Scientist: The target is a polyhydroxyalkanoic acid system protein from Gammaproteobacteria, or possibly one domain of it.

Target sequence: MAFRISLPGVTGALAGTGLHFLTAIQIESMSTIDIRSLHTLNHDAALIAADELAQDLAQKFAIDYGWDGDVIHFERPGVHGQIEVHDQRIEIRAHLGFLLIMLKPAIEQEIVRYLREHFGCDI

Starting minibinder: PPRRSSEGYNNEGVKGSPEERELALFEIIARPLRRFLAAGMSREAVEALVRGLARILEAPAFVDYAARVL

All structures and outcomes here are model predictions, not measurements.

What happens with tryptophan in place of Leu25 and glutamine in place of Leu57 in the binder?

Colleague: That mutant is far inferior to the start by the score, and has no reliable pose. Leu25 normally rests against target Phe61, Ala62 and Leu103, while Leu57 touches target Leu100 and makes a backbone hydrogen bond to Arg76. Tryptophan may be too bulky, or glutamine too polar.

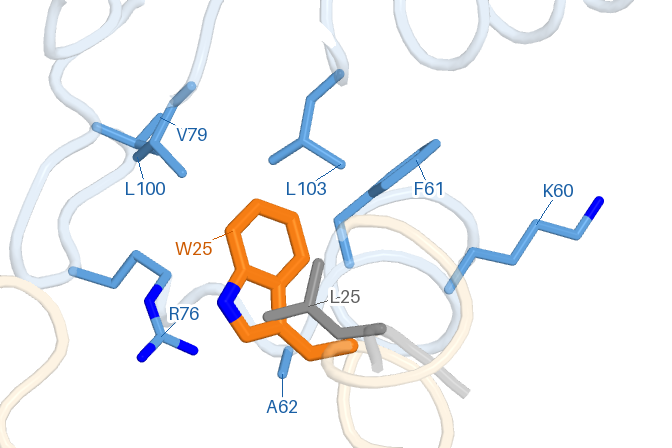
Tryptophan (orange) in place of Leu25 (gray), overlaid on the earlier pose, with target residues including Phe61, Ala62 and Leu103 in blue. The close-ups each come from a single predicted structure, whose polar contacts are dashed; a bond that most other predictions lack is treated as absent in the text.

Scientist: Back on the starting binder, what about arginine in place of Glu7 and proline in place of Lys15?

Colleague: By the score this is superior, and it becomes the best design so far. Arg7 grazes target Trp67, where glutamate had no stable contact. Pro15 sits against target Gln59, which lysine only brushed. Proline may also stiffen this binder loop, though neither edit can be credited alone.

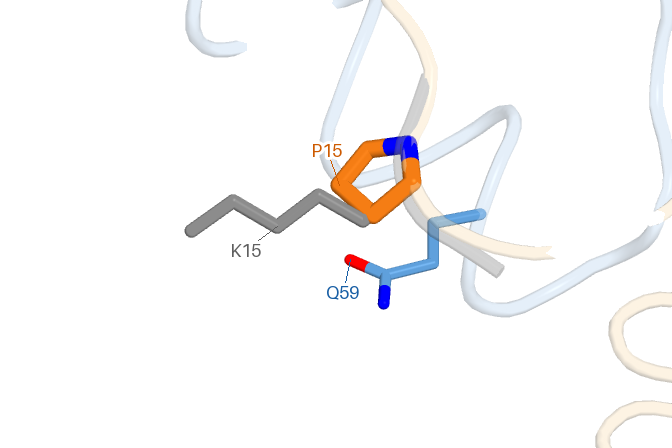
Proline in place of Lys15, beside target Gln59.

Scientist: And lysine in place of Asn10, leucine in place of Ile56 and glutamate in place of Leu57?

Colleague: The mutant is far inferior by the score, with no dependable pose. Asn10 pairs its backbone with the target's Tyr65 strand, and Ile56 and Leu57 both cover target Leu100. A charge beside that leucine could be costly, but the other edits are suspects too.

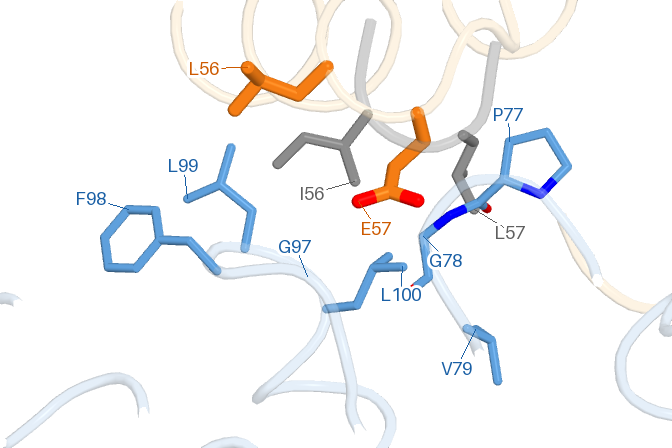
Glutamate in place of Leu57 and leucine in place of Ile56, overlaid on the earlier pose near target Pro77, Leu99 and Leu100.

Scientist: How about phenylalanine in place of Leu25, in the first helix, with glutamate in place of Ile56, in the second?

Colleague: This pair is superior by the score and joins the best design so far. Phe25 keeps leucine's contacts with target Phe61, Ala62 and Leu103 and also reaches Arg76. Ile56 lay against target Leu99 and Leu100; Glu56 lies against Gly97 and Leu99 and hydrogen-bonds to the backbone of Phe98 and Leu99. Exposed backbone NH groups suit a carboxylate, which may explain the gain.

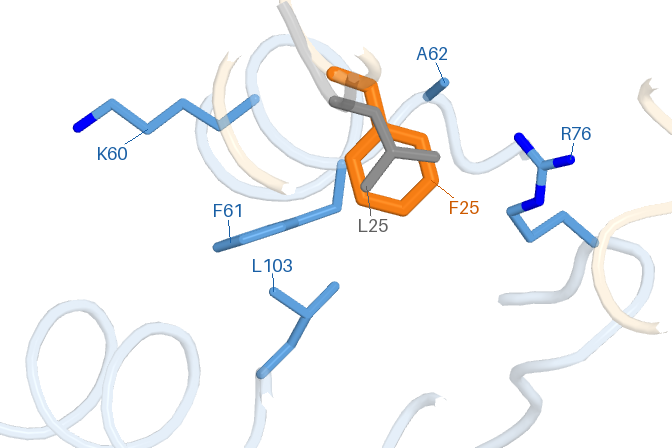
Phenylalanine in place of Leu25, among target Phe61, Ala62, Arg76 and Leu103.

Scientist: What does arginine in place of Tyr9 do, with asparagine in place of Glu58?

Colleague: It is inferior by the score, so both are dropped. Either residue at binder position 9 just skims target Tyr65, and either at 58 touches target Pro77. The contacts leave the decline unexplained.

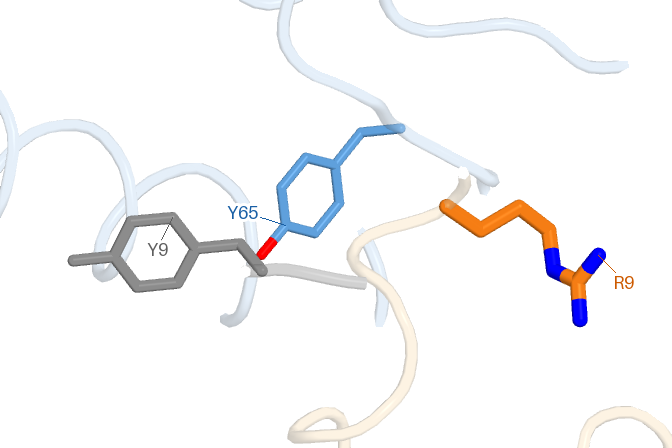
Arginine in place of Tyr9 near target Tyr65, with the old binder overlaid on the new pose.

Scientist: Take threonine in place of Arg21 and glutamate in place of Ala59.

Colleague: The score rates that far inferior. Thr21 keeps arginine's contact with target Gln59 and adds Ala62, and binder Glu59 forms a salt bridge with target Arg76, which alanine hardly reached. The cause is not visible in these contacts, and extra ones evidently guarantee nothing.

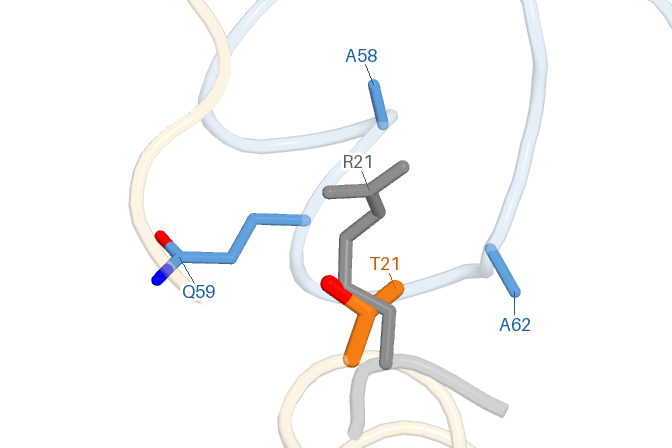
Threonine in place of Arg21, near target Ala58, Gln59 and Ala62.

Scientist: What about phenylalanine in place of Arg7 and histidine in place of Glu22?

Colleague: The result is inferior by the score. Neither residue at binder position 7 holds a contact here. His22 settles against target Ala62, which glutamate only grazed, and hydrogen-bonds to Arg76. The binder's loop gains hydrogen bonds too, but its helices lose packing against target Leu100, Met102 and Leu103, which may matter more.

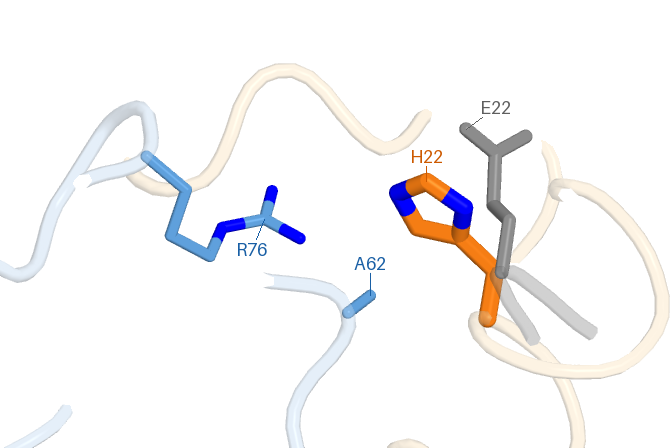
Histidine in place of Glu22, with target Ala62 and Arg76.

Scientist: Suppose we have tyrosine in place of Arg4, tyrosine in place of Val14 and threonine in place of Leu33.

Colleague: That mutant is far inferior by the score, and its pose shifts. Binder position 4 has no lasting contact either way. Tyr14 keeps valine's contacts with target Gln55, Ala58 and Gln59 and adds a hydrogen bond to Gln59. However, Thr33 loses leucine's contact with target Met102, binder Phe25 leaves target Leu103, and binder Asn11 loses its bond to target Tyr65. Both loop and helix seem disturbed.

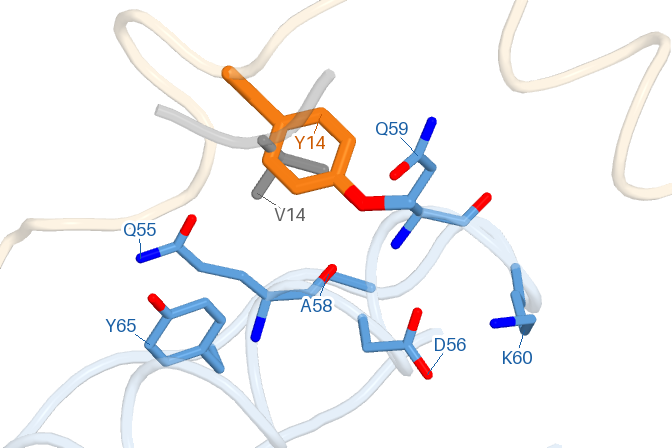
Tyrosine in place of Val14, near target Gln55, Ala58, Gln59 and Tyr65.

Scientist: And asparagine in place of Tyr9 with serine in place of Pro15?

Colleague: By the score, it is far inferior. Asn9 brushes target Tyr65 as tyrosine did, and Ser15 swaps proline's packing on target Gln59 for a hydrogen bond. A floppier binder loop might be responsible, but the contacts don't settle it.

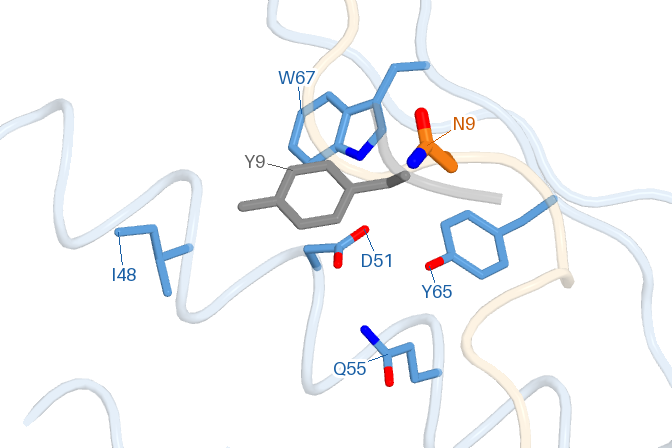
Asparagine in place of Tyr9, near target Gln55, Tyr65 and Trp67.

Scientist: In the second helix, how do valine in place of Leu53 and phenylalanine in place of Glu56 fare?

Colleague: They leave the design far inferior by the score. Valine is shorter and scarcely reaches target Leu99, Leu100 and Met102, all of which leucine contacted. Phe56 touches target Gly97 and Leu100 but cannot make glutamate's hydrogen bonds to the target backbone. Either loss could contribute.

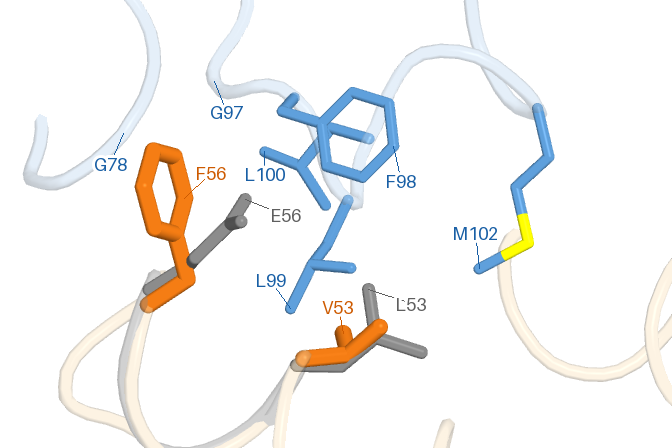
Phenylalanine in place of Glu56 and valine in place of Leu53, beside the target's Gly97 to Leu100 loop and Met102.

Scientist: What about glutamate in place of Arg3, glutamate in place of Pro32 and glutamine in place of Leu53?

Colleague: This mutant is superior by the score, so all three enter the best design so far. Glu3 grazes target Trp67, where arginine had no stable contact, and Glu32 touches target Met102 as proline did. Gln53 gives up Met102 but still lies against target Leu99 and Leu100, and hydrogen-bonds to the Leu99 backbone. Binder Leu49 now reaches that leucine as well. The new bond might help, as might removing a proline from the first helix.

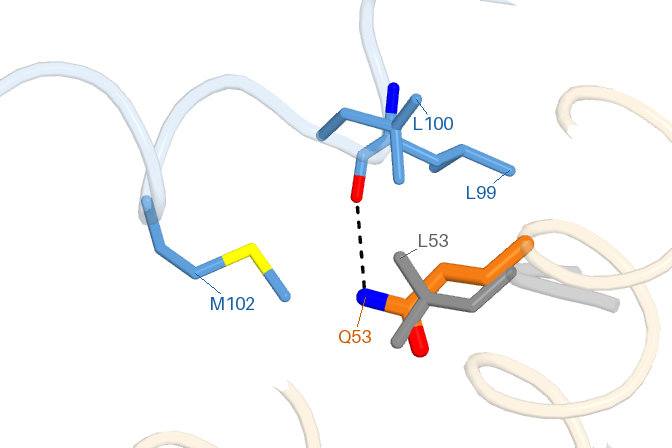
Glutamine in place of Leu53, with target Leu99, Leu100 and Met102.

Scientist: How does it do with aspartate in place of Ser6, methionine in place of Phe36 and serine in place of Glu58?

Colleague: It is far inferior by the score, and no convincing pose emerges. Ser6 lies near target Trp67 and Asp68, so aspartate might meet charge repulsion. The other edits alter side chains that rest on the target, Phe36 on Met102 and Glu58 on Pro77, so the blame is uncertain.

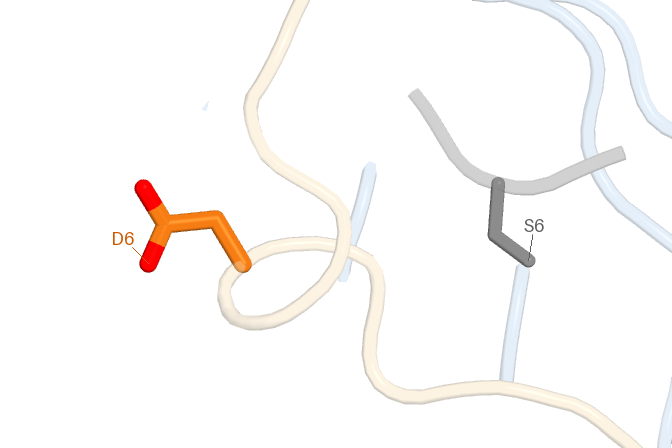
Aspartate in place of Ser6, overlaid on the earlier pose, with no target residue close enough to show.

Scientist: And asparagine in place of Gly8 with leucine in place of Gln53?

Colleague: The score is about level with the best design so far, which keeps its place. Asn8 skims target Tyr65 and Gly66 as glycine did. Leu53 trades the hydrogen bond to target Leu99 for renewed packing on Met102, and binder Asn10 loses its backbone pairing. Glutamine therefore seems not to be essential at 53.

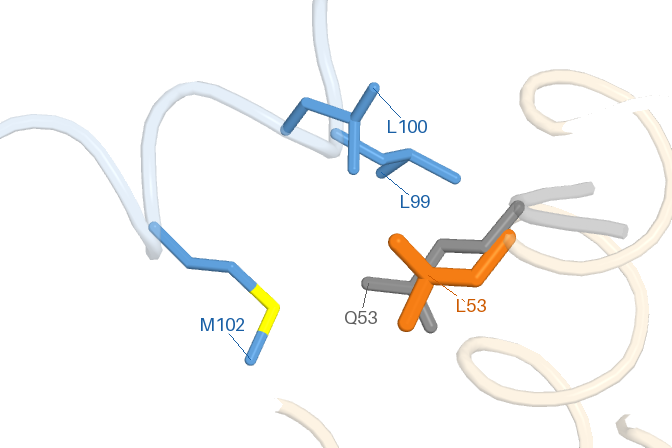
Leucine in place of Gln53, with target Leu99, Leu100 and Met102.

Scientist: What happens with arginine in place of Glu3, phenylalanine in place of Ser5 and leucine in place of Phe25?

Colleague: It is roughly tied by the score and is not carried forward. Arg3 moves from grazing target Trp67 to touching Leu47, and Phe5 meets Trp67, where serine made no stable contact. Leu25 loses target Arg76 but keeps Phe61, Ala62 and Leu103. Leucine appears adequate there, although the other edits could mask a cost.

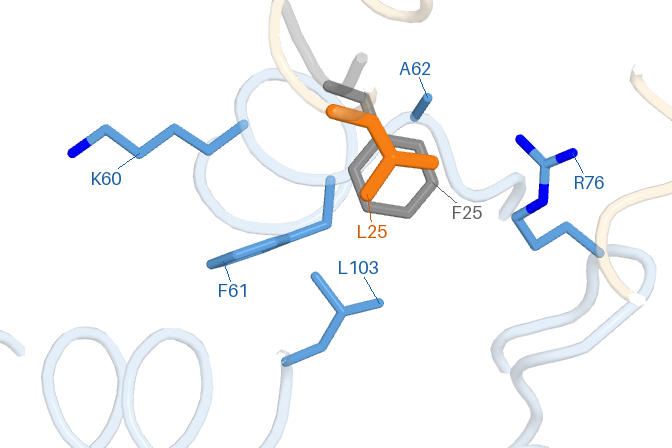
Leucine in place of Phe25, among target Phe61, Ala62, Arg76 and Leu103.

Scientist: How about tyrosine in place of Asn10 and tyrosine in place of Phe25?

Colleague: That is far inferior by the score, with no trustworthy pose. Tyrosine at binder position 25 may push a hydroxyl into a snug, mostly nonpolar site, and at 10 it may upset the backbone pairing with target Tyr65. Each position was also edited in an earlier mutant that lost its pose, so both remain suspect.

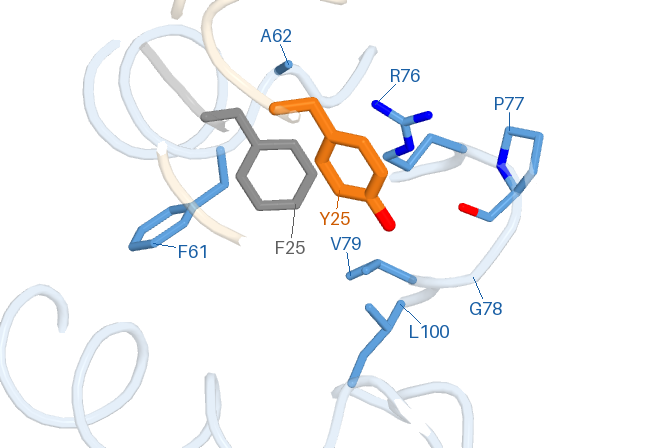
Tyrosine in place of Phe25, overlaid on the earlier pose near target Phe61, Ala62, Arg76 and Leu100.

Scientist: And tyrosine in place of Arg4, leucine in place of Arg21 and histidine in place of Glu56?

Colleague: By the score this mutant is far inferior, and its pose is unresolved. In the best design so far, Arg4 touches target Leu47, pairs backbones with Gly69 and forms a salt bridge with Asp70. Arg21 rests on target Gln59, and Glu56 hydrogen-bonds to the target backbone at Gly78 and Leu99. The edits remove the salt bridge and the carboxylate together, so their effects can't be separated.

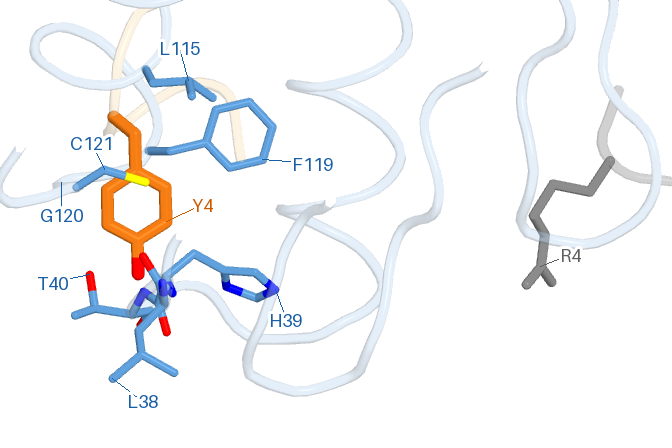
Tyrosine in place of Arg4, overlaid on the earlier pose near target Leu38, His39 and Phe119.

Scientist: Which design is best overall?

Colleague: The one carrying Glu3, Arg7, Pro15, Phe25, Glu32, Gln53 and Glu56. It is far superior to the start by the score, and its interface is predicted with confidence.

Final sequence: PPERSSRGYNNEGVPGSPEERELAFFEIIARELRRFLAAGMSREAVEALVRGQARELEAPAFVDYAARVL

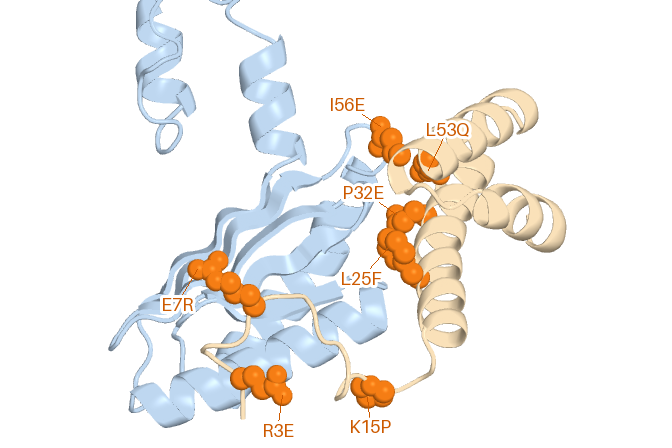
The final complex, with the target pale blue, the binder pale orange and side chains that differ from the start as orange spheres.

Scientist: So what does this target want from a binder?

Colleague: The predictions favor a loop running along the target's Asp64 to Trp67 strand. Binder Tyr9 packs there, Asn10 and Asn11 supply hydrogen bonds, and Val14 and Pro15 rest on target Gln59. Nearby, binder Arg4 pairs with target Asp70.

The first helix should offer nonpolar side chains to target Phe61, Met102 and Leu103: phenylalanine or leucine at 25, backed by Ile28, Ile29 and Phe36. The second meets the target's Gly97 to Leu100 loop, which has both greasy side chains and available backbone. There the predictions favor glutamine or leucine at 53, glutamate at 56 and leucine at 57.

They argue against tryptophan or tyrosine at binder position 25, a short side chain at 53, rings at 56, polar residues at 57, and replacing Tyr9, Asn10 or Arg21. All those edits came with others, so these cautions are inferences. A new hydrogen bond or salt bridge is not enough by itself, and the existing packing is worth protecting.